# Editing a minibinder against a Ramlibacter Hpt domain

The target is an Hpt domain-containing protein from Ramlibacter, and the sequence here may be just one domain of it. Its site is mostly helical, with exposed hydrophobic side chains bordered by small and polar residues.

Target sequence: MSSADPPAAGAAPLSFQERMRLLQIDWQAQLPGRLEEAHRLLITCASSPDDAPAMEALHRLMHTLAGSAGTFGLAEFGLRARAIEDELDRLMAKARRSTADFGGVAVALQALRDTLGKA

Starting minibinder, 93 residues: PEERERARKEFIREALEFLRQWKKDNPDPDGGQLQFLLQVLALLLPGDEAYDEVQRIKDRFDRRVARGDNRRDAVRDVLSELEDLFRRAERRA

A model of the two together, with the target as the first chain:
Amino acid sequence: MSSADPPAAGAAPLSFQERMRLLQIDWQAQLPGRLEEAHRLLITCASSPDDAPAMEALHRLMHTLAGSAGTFGLAEFGLRARAIEDELDRLMAKARRSTADFGGVAVALQALRDTLGKA
Amino acid sequence: PEERERARKEFIREALEFLRQWKKDNPDPDGGQLQFLLQVLALLLPGDEAYDEVQRIKDRFDRRVARGDNRRDAVRDVLSELEDLFRRAERRA
Repeated sequence: MSSADPPAAGAAPLSFQERMRLLQIDWQAQLPGRLEEAHRLLITCASSPDDAPAMEALHRLMHTLAGSAGTFGLAEFGLRARAIEDELDRLMAKARRSTADFGGVAVALQALRDTLGKA
Repeated sequence: PEERERARKEFIREALEFLRQWKKDNPDPDGGQLQFLLQVLALLLPGDEAYDEVQRIKDRFDRRVARGDNRRDAVRDVLSELEDLFRRAERRA
């Protein structure tokens, strides 16, 4: 309640566009860590191809990136993340998987990580 | 008070413009894209009736997803509700 005293009694609140920019900055700051986690999960999946929790976690991470990037104007990044998510869906539908099944995901994830390094 | 109301109305107008542009940029959105949009809008709306309405829309969508409802229908319904919400909020003086 006392914290309800606007410290900016005379200051204007941030505009919608300014708040969106702050969210975009925060989201982009998290990308390197999220892509590093995706890389670690991929290693686990390739090493243990039938590890369902690792694959579900990697799928969820790609789903999250695919879902968020277009809101922040990174539509191409989002499409690449979606392609990885789709490939994971295909792999998850198989009765059995091998290390080799993850080769395409590895190439695509590295390309996505390389895109972040160029930005 | 009048200054605050003008700022709120302009904020809602900007949110509606953003939503319309988002729909153009994301013409066939899936549930994950919609959930993220709803989270962003809820975070950006100042604490007023619009915030509560966006939270209610998000909760309904999450429940439909959890029970396996048709995703395309659920997404369509939410986008319609959200645009209606902002149109009403924009007209409220």

The binder lays two helices across target F16, M20, T71 and F72. All structures and binding effects here are computed, not measured. Each round edits the parent sequence, the best binder so far.

## 1. What does F18->M do?

Binder F18, in helix 1, rests against target F16 and M20.

Prediction: The variant ranks far worse, with no reliable pose. A flexible methionine probably cannot replace the ring's broad, rigid face.

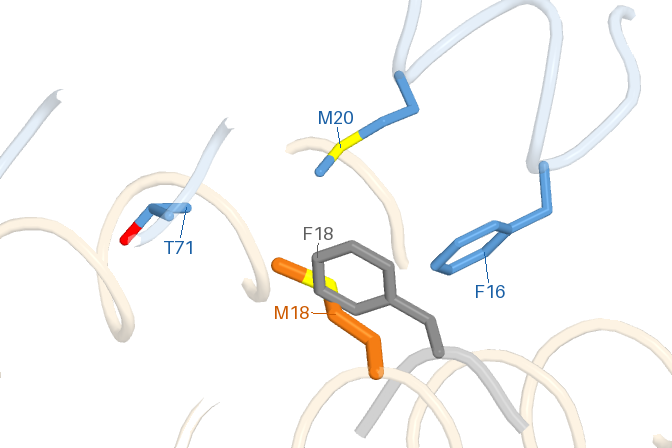
F18->M beside target F16, M20 and T71, with the old side chain gray, the new one orange and target residues blue. Throughout, dashed lines are the polar contacts of just the one model drawn; the text follows the consensus of the predictions, so the two can differ.

## 2. How does V40->W fare?

Binder V40, in helix 2, touches target M20.

Prediction: The edit is predicted to diminish binding sharply, leaving the complex uncertain. Tryptophan may be too bulky here.

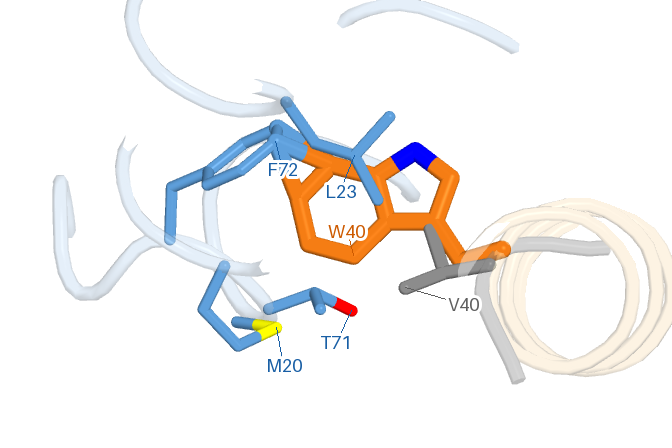
V40->W with target M20, L23, T71 and F72.

## 3. What comes of F18->Y/N26->Y?

Binder F18 contacts target F16 and M20, while loop residue N26 grazes target G70.

Prediction: The pair comes out far behind, without a dependable pose. A hydroxyl may suit the greasy patch poorly, but either tyrosine could be responsible.

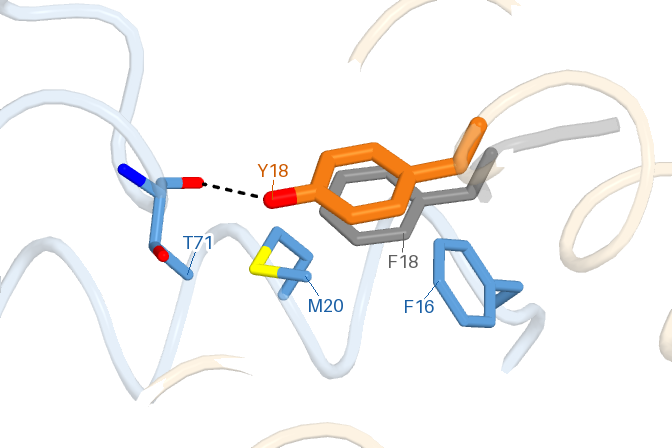
F18->Y with target F16, M20 and T71.

## 4. What about V40->P/L41->V?

These helix 2 neighbors touch target M20 and F16, respectively.

Prediction: This ranks far worse, and its placement is unclear. Proline tends to disrupt helices and valine has less reach than leucine, so both could contribute.

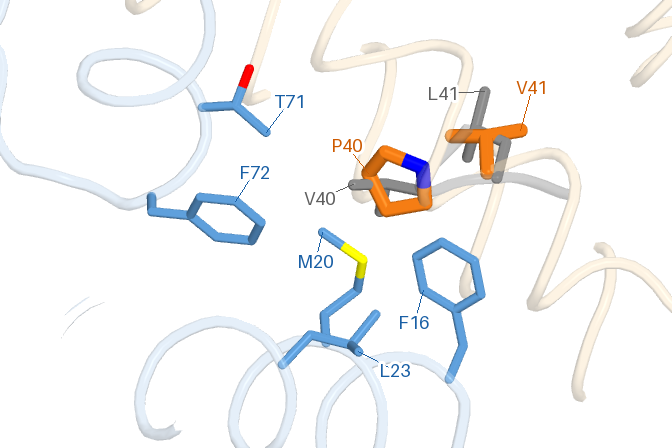
V40->P/L41->V with target F16, M20, L23, T71 and F72.

## 5. Where does F18->H/L43->Y rank?

Binder F18 sits against target F16 and M20, and L43 in helix 2 brushes target L23.

Prediction: It falls far behind the parent sequence, with no trustworthy pose. Histidine's polarity is a plausible cause, though the tyrosine may matter too.

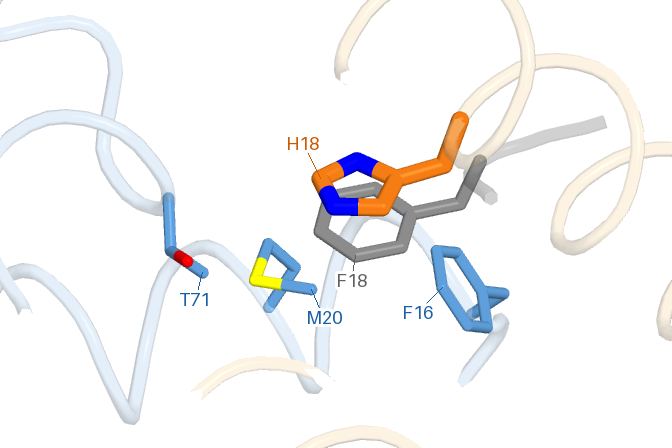
F18->H with target F16, M20 and T71.

## 6. What does F11->L/L41->F do?

Binder F11, in helix 1, lies along target S15, F16 and R19. Binder L41 also meets target F16.

Prediction: The swap is predicted to diminish binding greatly, and no convincing pose emerges. Both positions stay hydrophobic, suggesting that greasiness alone is insufficient.

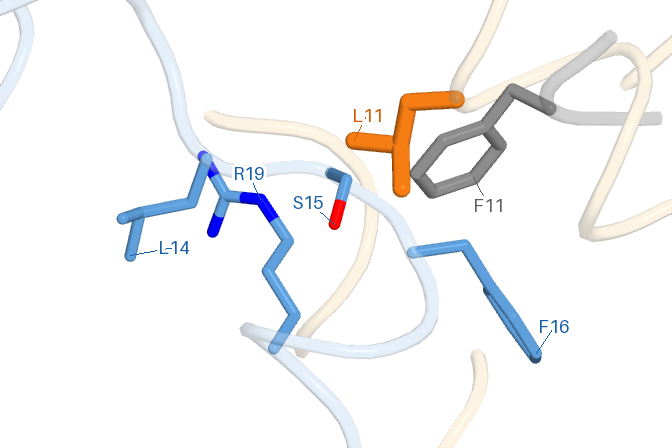
F11->L with target L14, S15, F16 and R19.

## 7. How does G68->A fare?

Binder G68 sits in a loop, without lasting target contact.

Prediction: The variant ranks better and becomes the parent sequence. A68 makes no stable contact either, so the interface offers no explanation. Alanine might stiffen the loop.

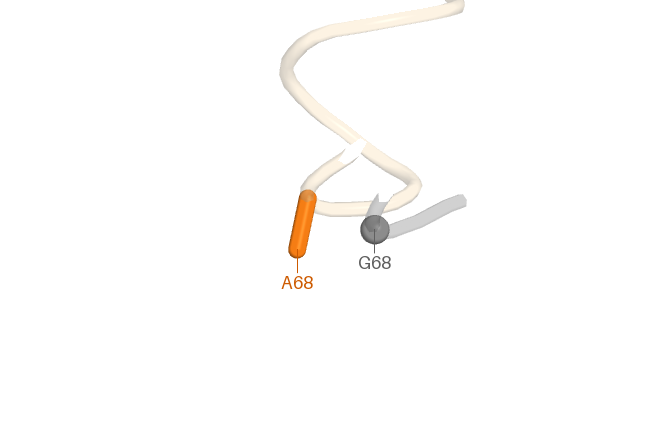
G68->A, with the old binder laid onto the new pose and no target residue close enough to draw.

## 8. What comes of A7->E/L43->K?

Binder A7, in helix 1, has no consistent partner, while L43 now rests on target L23.

Prediction: The pair comes out ahead, and both edits carry forward. E7 grazes target P13, and K43 still meets target L23, probably through its hydrocarbon stem. Charges may suit these edge positions, but neither edit is tested alone.

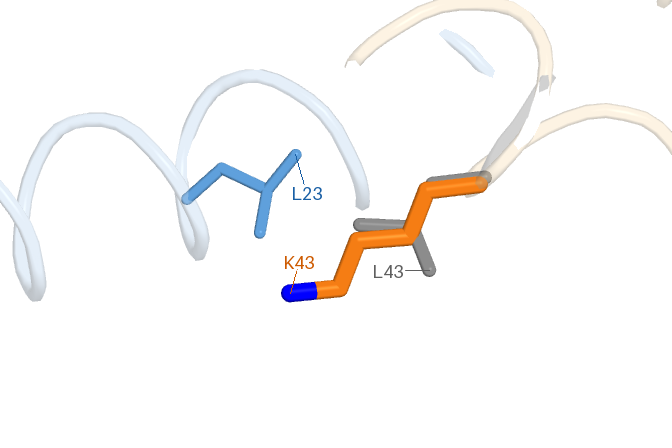
L43->K with target L23.

## 9. What about L44->M?

Binder L44, in helix 2, nestles among target F16, R19, M20 and L23, and its backbone hydrogen-bonds to R19.

Prediction: The variant ranks about level, so leucine stays. M44 keeps those contacts, as might be expected of a similarly sized hydrophobic residue. Elsewhere, binder E14 loses touch with target Q17, and binder K43 with target L23.

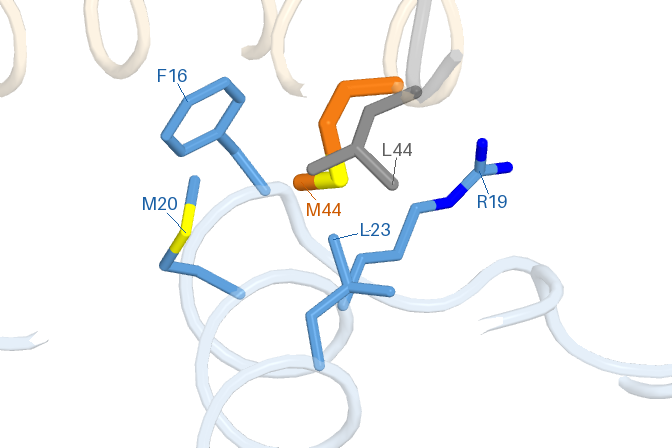
L44->M with target F16, R19, M20 and L23.

## 10. Where does Q33->W rank?

Binder Q33, in helix 2, lies against target G67.

Prediction: It ranks far worse. W33 touches target H63, A66 and G67, and both it and binder D30 hydrogen-bond to H63. However, binder E14 loses its hydrogen bond to target F16's backbone and its contact with Q17, while binder A15 leaves F16. The large ring may shift the binder, trading away more valuable contacts.

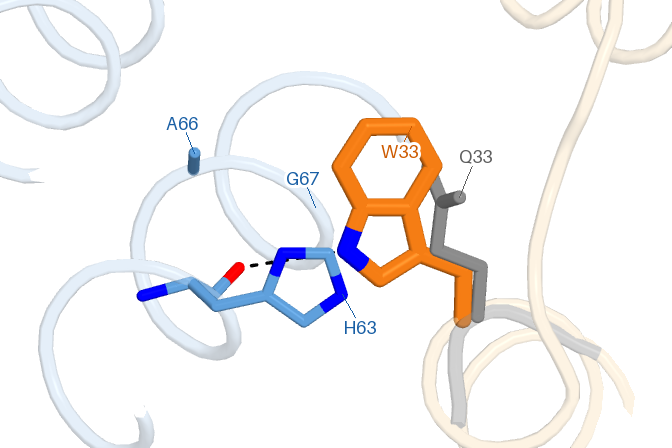
Q33->W with target H63, A66 and G67, the old binder laid onto the new pose.

## 11. What does F11->S/L37->K do?

Binder F11 covers target S15, F16 and R19, while L37 in helix 2 skims target T71.

Prediction: The pair comes out far behind, with an unresolved pose. Serine may give up the ring's contacts without compensation, or lysine may bury a charge.

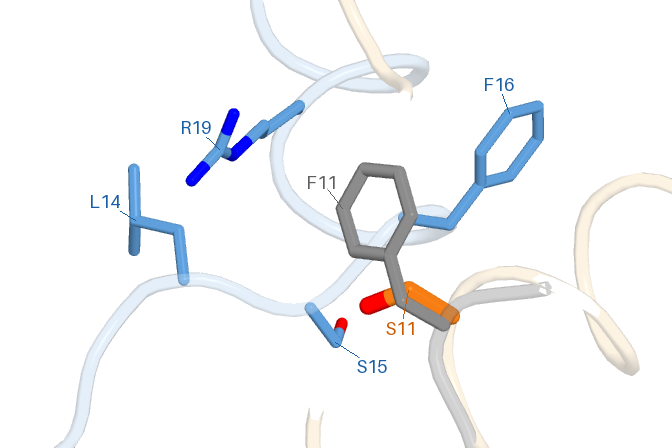
F11->S with target L14, S15, F16 and R19, the variant laid onto the earlier pose.

## 12. How does F11->K fare?

This edit replaces only the binder ring beside target S15, F16 and R19.

Prediction: Lysine is predicted to diminish binding severely, and no reliable complex forms. Its positive charge plausibly repels target R19.

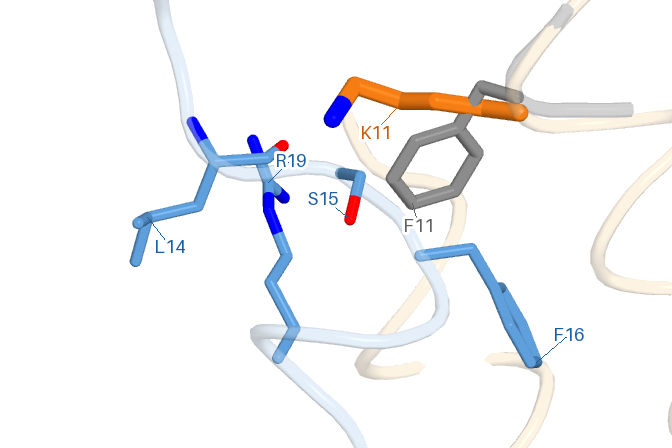
F11->K with target L14, S15, F16 and R19, the variant laid onto the earlier pose.

## 13. What about F18->H alone?

Binder F18 still leans on target F16 and M20.

Prediction: The variant ranks far worse. H18 keeps both partners, but binder E14 loses target Q17, and binder N26 loses its contact and backbone hydrogen bond with target G70. A smaller, polar ring probably seats less well on this hydrophobic patch.

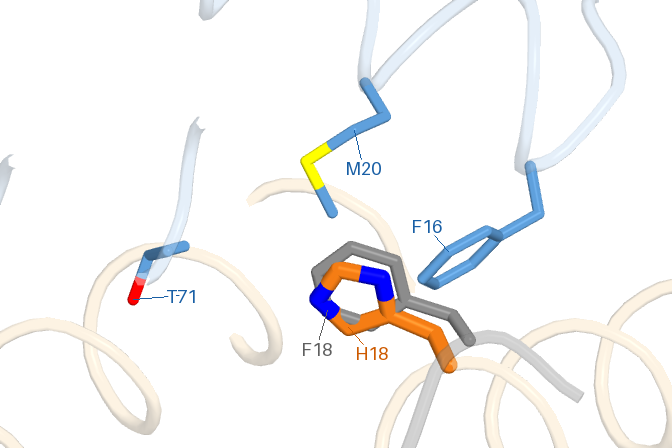
F18->H with target F16, M20 and T71.

## 14. What comes of F11->D/L41->Y?

Binder F11 contacts target S15, F16 and R19, and binder L41 touches F16.

Prediction: Together they are predicted to boost binding, and both join the parent sequence. D11 keeps touching target F16, hydrogen-bonds to its backbone and forms a salt bridge with target R19. Y41 also rests on F16. Binder E14 gains a hydrogen bond to target Q17's backbone, binder F18 reaches target T71, and binder V40 reaches target L23.

Aspartate may repay the lost ring with a charge pairing that leucine, serine and lysine cannot offer. Still, its contribution cannot be separated from the tyrosine's.

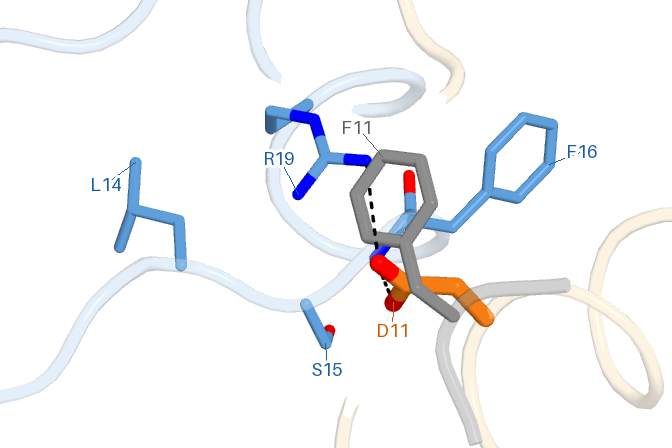
F11->D with target L14, S15, F16 and R19.

## 15. Where does E10->R/W22->F rank?

Both sit in binder helix 1. E10 has no regular partner, while W22 touches and hydrogen-bonds to target T71.

Prediction: The pair lands far behind. R10 meets target S15, and F22 still touches T71 but cannot hydrogen-bond to it. Binder F36 also loses target G67. The missing bond is a likely cost, though the charge reversal could contribute.

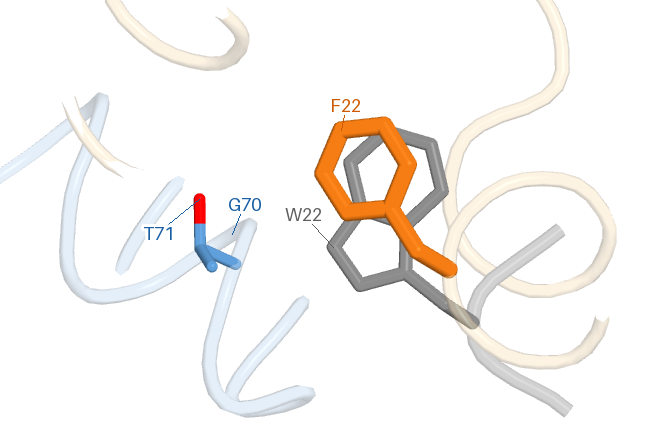
W22->F with target G70 and T71.

## 16. What does E14->D/Q39->L do?

Binder E14, in helix 1, touches target F16 and hydrogen-bonds to the backbone of F16 and Q17. Q39, in helix 2, makes no lasting contact.

Prediction: The ranking is essentially unchanged, and neither edit is kept. D14 touches both target residues and trades the backbone bonds for one with Q17's side chain, perhaps an even exchange. L39 stays clear of the target.

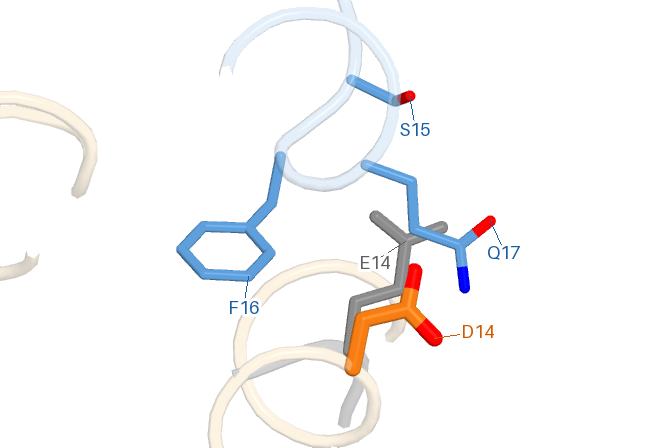
E14->D with target S15, F16 and Q17.

## What does this target want?

The best design comes from round 14 and carries A7->E/F11->D/L41->Y/L43->K/G68->A. It ranks far better than the start, with a confidently predicted interface.

Final sequence: PEERERERKEDIREALEFLRQWKKDNPDPDGGQLQFLLQVYAKLLPGDEAYDEVQRIKDRFDRRVARADNRRDAVRDVLSELEDLFRRAERRA

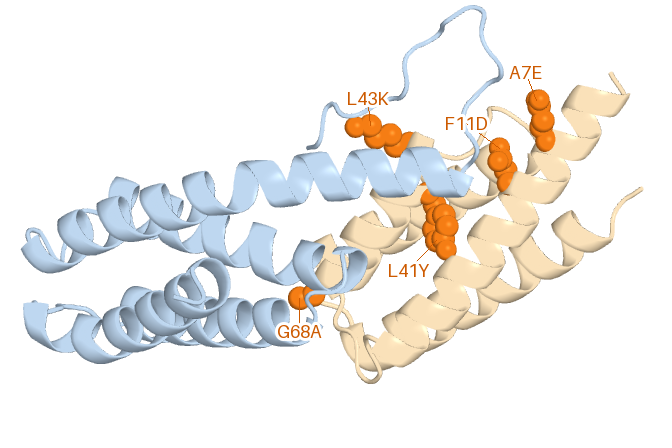
The final complex, with the target pale blue, the binder pale orange and side chains that differ from the start as orange spheres.

The predictions favor hydrophobic cover over target F16, M20 and L23. On the binder, that means phenylalanine at 18, a compact valine at 40 and leucine or methionine at 44, with A15, Y41 and L45 also surrounding target F16. Binder F36 covers the neighboring patch at target T71 and F72, though it is never varied.

Around this core, they favor matched polar partners: binder D11 facing target R19, in combination with Y41, an acid at binder 14 beside target F16 and Q17, and binder W22 hydrogen-bonded to target T71. Binder D30 adds an untested salt bridge to target R82.

They disfavor replacing binder F18, placing lysine at 11, and putting tryptophan at 33 or 40, even where the extra bulk makes new contacts.